# A nanobody at the surface of a tetratricopeptide repeat protein

The target is a tetratricopeptide repeat protein from Bacteroidota, possibly a single domain of it: MNAADKYYLKAKDNYPYNLEEALEALDYGLSHDDAHAGLLVLQGRIYYRDLSRFEAARENFELALYHDPAYVHTYYEYVRLAIILDDFTRAEKLIGKALTVPGIDKSRIYYNEALMLEKQGAYSDAINSIKKAMLHCQDKNCHEFFTGELERLLAKNTQSKEDSNKSSVVVKYAG

The starting binder is a nanobody: QVQLQESGGGLVQPGGSLRLSCAASGTSLSFNDMGWYRQAPGKERELVASIEDFLDTNYAESVEGRFTISRDNVKNTLYLQMNSLKPEDTAMYYCRDLISNSWGQGTQVTVSS

Numbering runs sequentially along each chain, without an antibody scheme. All structures and binding effects here are computed, and none is measured.

The nanobody sits mainly on helices. Its Asp33 in CDR1 and Glu52 and Asp53 in CDR2 form salt bridges within a cluster of target arginines: Arg45, Arg49, Arg80 and Arg108. Its Phe54 and Leu55 lie against target Phe145, while Phe31 and CDR3's Ile99 touch target Ile84. Each candidate is built on the best design so far and compared with it.

## CDR1, CDR2 and the arginine cluster

What happens on changing serine 30 to arginine and tyrosine 59 to arginine?

Prediction: The candidate ranks lower. Binder Ser30 originally hydrogen-bonds to target Tyr111, Glu149 and Arg152, while Tyr59 in CDR2 only grazes target Tyr17. The candidate has no reliable pose to inspect, but extra positive charge may be unwelcome on this arginine-rich surface.

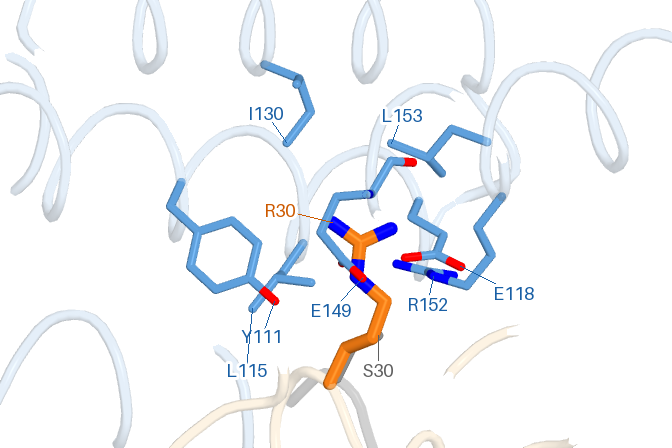
Serine 30 to arginine, overlaid on the earlier pose near target Tyr111, Glu149 and Arg152, with the old side chain gray, the new one orange and the target blue. These views use one predicted model apiece and draw its polar contacts as dashes; the discussion ignores those that don't recur across predictions.

What about serine 30 to glycine with aspartate 33 to glutamate?

Prediction: The pair is tolerated, with about the same rank. Gly30 keeps the backbone hydrogen bond to target Tyr111 but gives up those to Glu149 and Arg152, which appear dispensable. Glu33 preserves the salt bridges to target Arg49 and Arg80. The starting design stays.

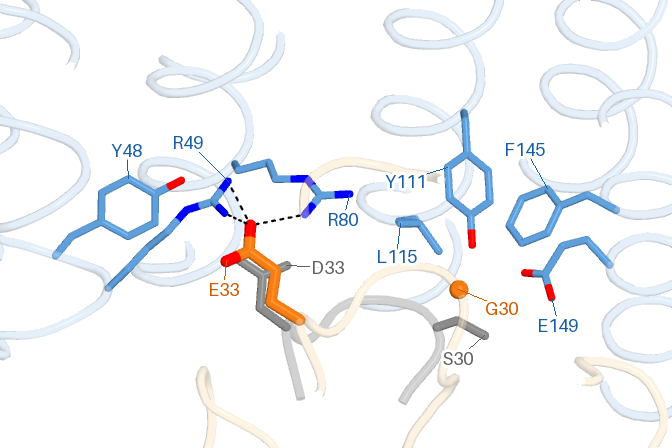
Serine 30 to glycine and aspartate 33 to glutamate, with target Arg49, Arg80, Tyr111 and Glu149.

How does glutamate 52 to asparagine fare alongside tyrosine 59 to valine?

Prediction: The ranking hardly moves, so neither is kept. Neutral Asn52 loses the salt bridge to target Arg45, while Val59 makes a backbone hydrogen bond to target Tyr17. Binder Asp56 picks up a salt bridge to target Arg108, possibly compensating.

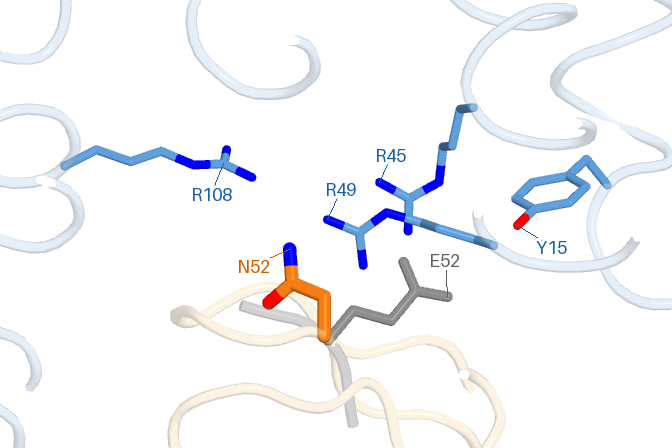
Glutamate 52 to asparagine, beside target Arg45, Arg49 and Arg108.

What follows from aspartate 33 to proline and aspartate 56 to glutamate?

Prediction: This candidate ranks higher and becomes the best design so far. Pro33 trades its predecessor's salt bridges for packing against target Arg49. In CDR2, Asp56 only brushed target Arg108, whereas the longer Glu56 forms a salt bridge with Arg45. That reach may help, as may proline's stiffening of CDR1, but their contributions cannot be separated.

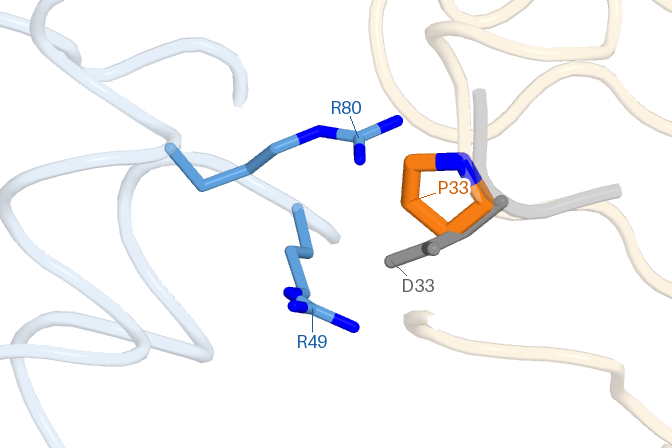
Aspartate 33 to proline, next to target Arg49 and Arg80.

## CDR3 and its neighbouring loops

What do asparagine 32 to tyrosine and leucine 98 to arginine do together?

Prediction: They are strongly advantageous, and both carry forward. In CDR1, Tyr32 rests on target Ile84, where asparagine made no lasting contact. In CDR3, Leu98 lay against target Arg49; Arg98 instead hydrogen-bonds to target Tyr15 and forms a salt bridge with Asp50. Positive charge plausibly suits this spot because it finds an acidic partner.

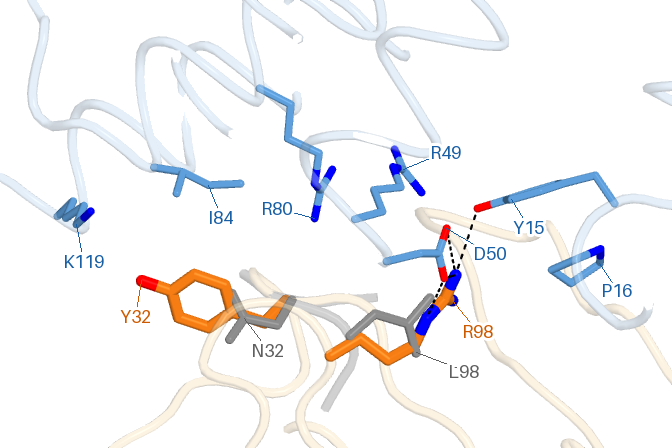
Leucine 98 to arginine and asparagine 32 to tyrosine, with target Tyr15, Arg49, Asp50 and Ile84.

And proline 33 to arginine with glutamate 56 to arginine?

Prediction: The candidate ranks far lower, with no dependable pose. Pro33 sat against target Arg49 and Glu56 paired with target Arg45. Both substitutions put positive charge where the target is already positive, so repulsion is a likely cause.

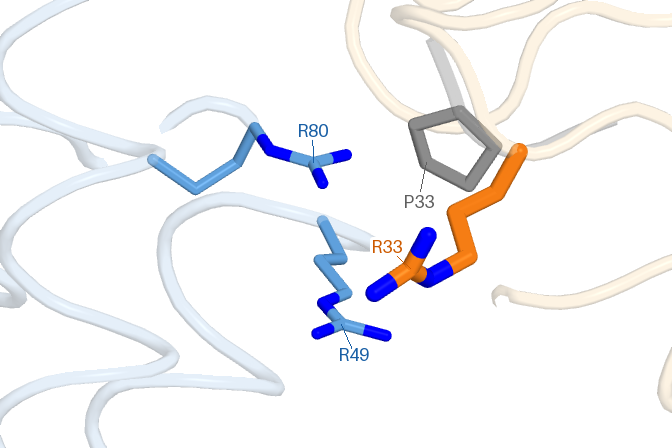
Proline 33 to arginine, near target Arg49 and Arg80.

What is the effect of aspartate 53 to glutamate and asparagine 101 to aspartate?

Prediction: The combination is damaging. Glu53 retains salt bridges to target Arg49 and Arg108, adds one to Arg80, and remains near the like-charged Glu77. In CDR3, position 101 goes from skimming target Ser52 to no stable contact. These contacts do not explain the decline.

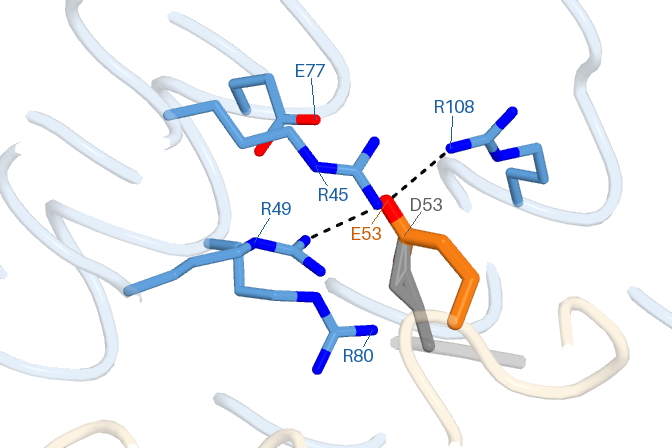
Aspartate 53 to glutamate, among target Arg49, Glu77, Arg80 and Arg108.

Where do phenylalanine 54 to aspartate and arginine 98 to tyrosine leave the design?

Prediction: It ranks much lower, and its placement becomes uncertain. Binder Phe54 had nestled against target Arg108, Cys142, Phe145 and Phe146, a largely nonpolar patch where burying an acid is probably costly. Tyrosine also cannot reproduce Arg98's salt bridge to target Asp50. Either change could be responsible.

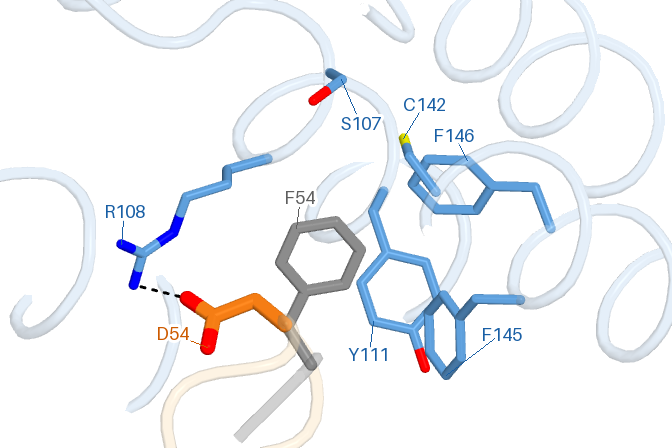
Phenylalanine 54 to aspartate, with target Arg108, Cys142, Phe145 and Phe146.

How about tyrosine 32 to aspartate and serine 100 to glycine?

Prediction: The rank is essentially unchanged, and neither is adopted. Asp32 leaves target Ile84 and only just reaches Arg80, while position 100 in CDR3 has no persistent contact either way. This hints that the earlier gain owes more to Arg98 than to Tyr32, although new contacts elsewhere, such as binder Leu55 with target Cys142, may mask a loss.

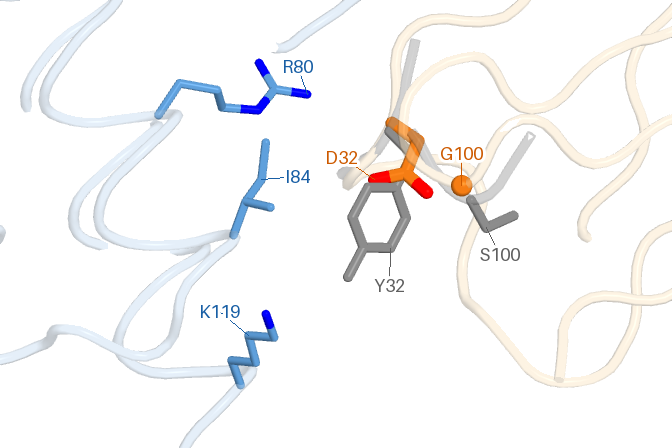
Tyrosine 32 to aspartate and serine 100 to glycine, shown with target Arg80, Ile84 and Lys119.

## Position 56 and the surrounding interface

What comes of serine 30 to arginine with glutamate 56 to lysine?

Prediction: These substitutions are severely damaging. Arg30 replaces serine's hydrogen bonds to target Glu149 and Arg152 with a salt bridge to Glu118 and some packing, but lands close to positive Arg152 and Lys156. Lys56 loses the pairing with target Arg45. Nearby like charges may outweigh the new salt bridge.

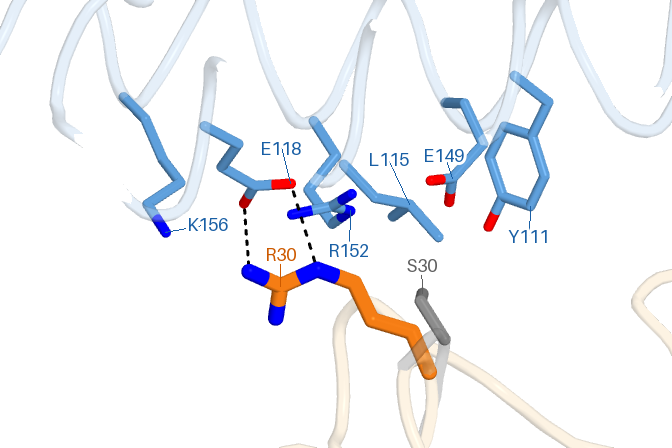
Serine 30 to arginine, with target Leu115, Glu118, Arg152 and Lys156.

How do aspartate 53 to glutamate, glutamate 56 to leucine and arginine 98 to glutamine combine?

Prediction: The result ranks far lower. Glu53 still pairs with target arginines, but Leu56 lets go of Arg45. Gln98 lies against target Arg49 in place of bonding to Tyr15 and Asp50. Losing those charge pairs is a plausible cause, though no substitution is isolated.

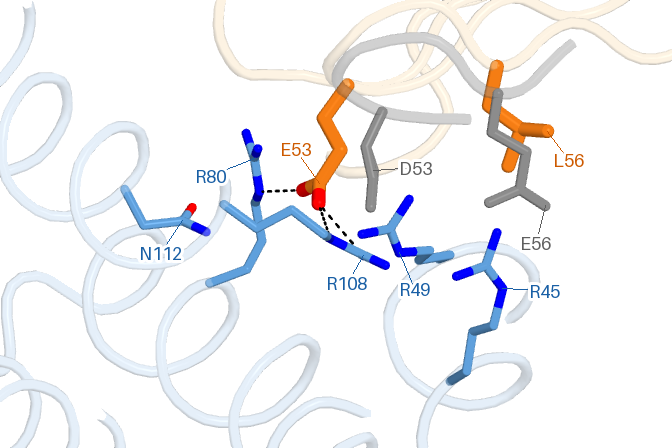
Aspartate 53 to glutamate and glutamate 56 to leucine, around target Arg45, Arg49, Arg80 and Arg108.

What happens with glutamate 56 to threonine and isoleucine 99 to arginine?

Prediction: The ranking drops sharply, and no trustworthy pose emerges. Ile99 occupied a mostly hydrophobic site formed by the target's Tyr48, Arg49, Phe54 and Ile84, probably a poor home for arginine. Threonine also lacks the charge that paired Glu56 with target Arg45.

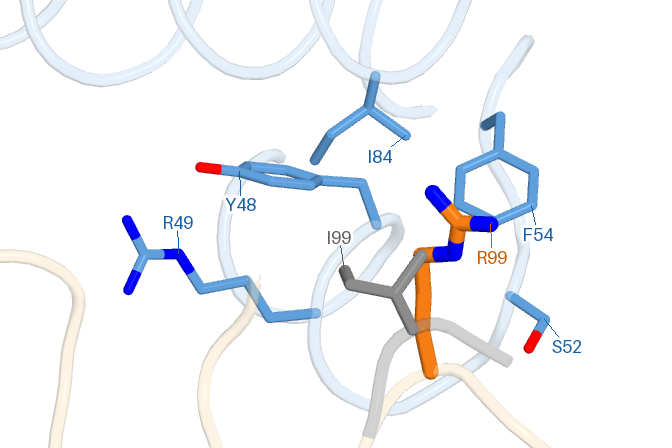
Isoleucine 99 to arginine, overlaid on the earlier pose beside target Tyr48, Arg49, Phe54 and Ile84.

## CDR2 and the aromatic patches

What about serine 28 to isoleucine, phenylalanine 54 to proline and asparagine 58 to lysine?

Prediction: The trio ranks higher, giving a new best design so far. In CDR1, Ile28 reaches target Leu115, where serine had no consistent contact. Pro54 covers target Tyr111 and Phe145, giving up phenylalanine's contacts with Arg108, Cys142 and Phe146. A compact nonpolar ring apparently suffices. Position 58 shifts from target Pro16 to Tyr17.

Binder Asp53 also takes over the Arg45 salt bridge from Glu56, so that particular pairing seems replaceable. Credit belongs to the set as a whole.

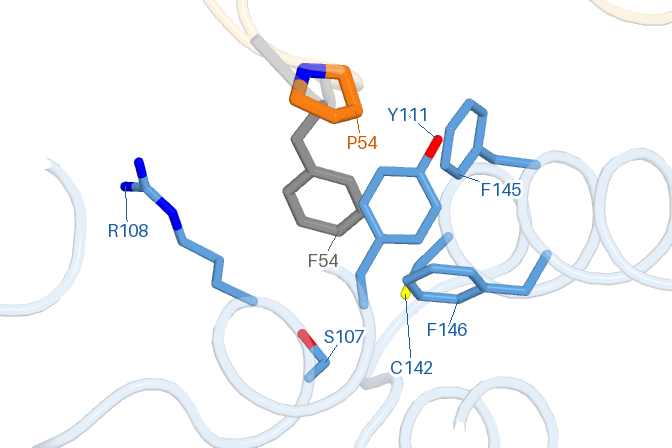
Phenylalanine 54 to proline, with target Arg108, Tyr111, Phe145 and Phe146.

How does the design respond to phenylalanine 31 to aspartate, aspartate 53 to glutamine and leucine 55 to tryptophan?

Prediction: It ranks much lower. Phe31 was by now only grazing target Tyr111; Asp31 gains packing and a salt bridge to target Arg80. Trp55 keeps leucine's partners, target Cys142 and Phe145. Gln53, however, exchanges salt bridges to target Arg45, Arg49 and Arg108 for a hydrogen bond to Arg108, making lost charge the leading suspect.

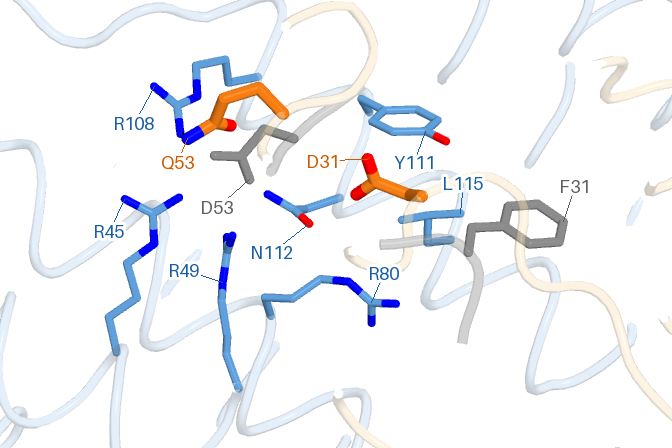
Phenylalanine 31 to aspartate and aspartate 53 to glutamine, with target Arg45, Arg49, Arg80, Arg108 and Tyr111.

What results from glutamate 52 to tyrosine, aspartate 53 to glutamine and lysine 58 to isoleucine?

Prediction: The set is highly damaging. Tyr52 leans on target Arg49 but loses the Arg45 salt bridge, and Gln53 scarcely reaches target Arg80 and Arg108. Ile58 keeps target Tyr17 and adds Pro16. Since a neutral residue at 52 was tolerated earlier, the likelier problem is neutralizing 53, or both acids together.

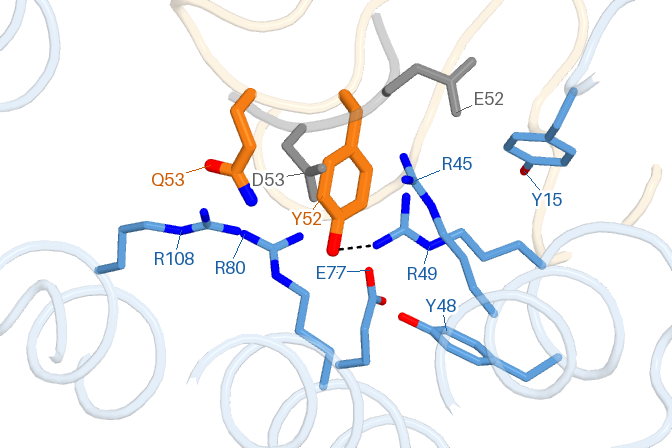
Glutamate 52 to tyrosine and aspartate 53 to glutamine, among target Arg45, Arg49, Arg80 and Arg108.

## What the target wants

The best design overall carries Ile28, Tyr32, Pro33, Pro54, Glu56, Lys58 and Arg98. It ranks far higher than the start, with a confidently predicted interface.

Its sequence is: QVQLQESGGGLVQPGGSLRLSCAASGTILSFYPMGWYRQAPGKERELVASIEDPLETKYAESVEGRFTISRDNVKNTLYLQMNSLKPEDTAMYYCRDRISNSWGQGTQVTVSS

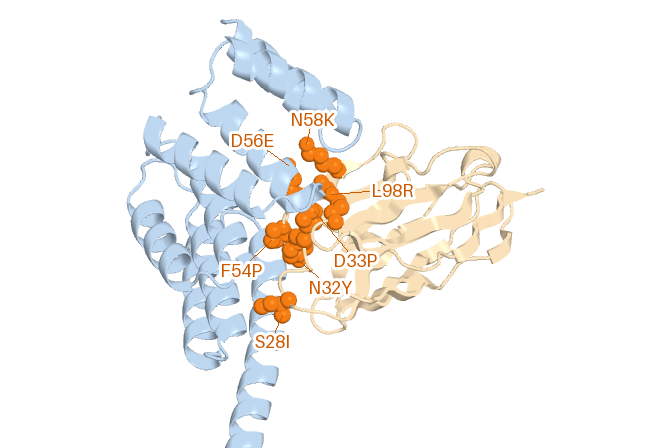
The final complex, with the target pale blue, the binder pale orange and side chains that differ from the start as orange spheres.

The predictions favor acidic CDR2 residues facing the target's arginines, above all Asp53, supported by Glu52. Glutamate is also worth keeping at 56: every candidate replacing it ranks far lower, although each has other changes and its salt bridge is absent from the final model. In CDR3, they favor Arg98 for target Tyr15 and Asp50.

Around these charges, the modelled interface uses nonpolar side chains: Ile99 against the target's Tyr48, Phe54 and Ile84, Pro54 and Leu55 over target Phe145, Pro33 on target Arg49, and Ile28 on target Leu115. Positions 32 and 100 appear more forgiving.

Because substitutions come in groups, the cautions are inferences. The predictions argue against positive charge at binder positions 30, 33 and 56, an acid at 54, arginine at 99, and removing the charge from 53 or 98.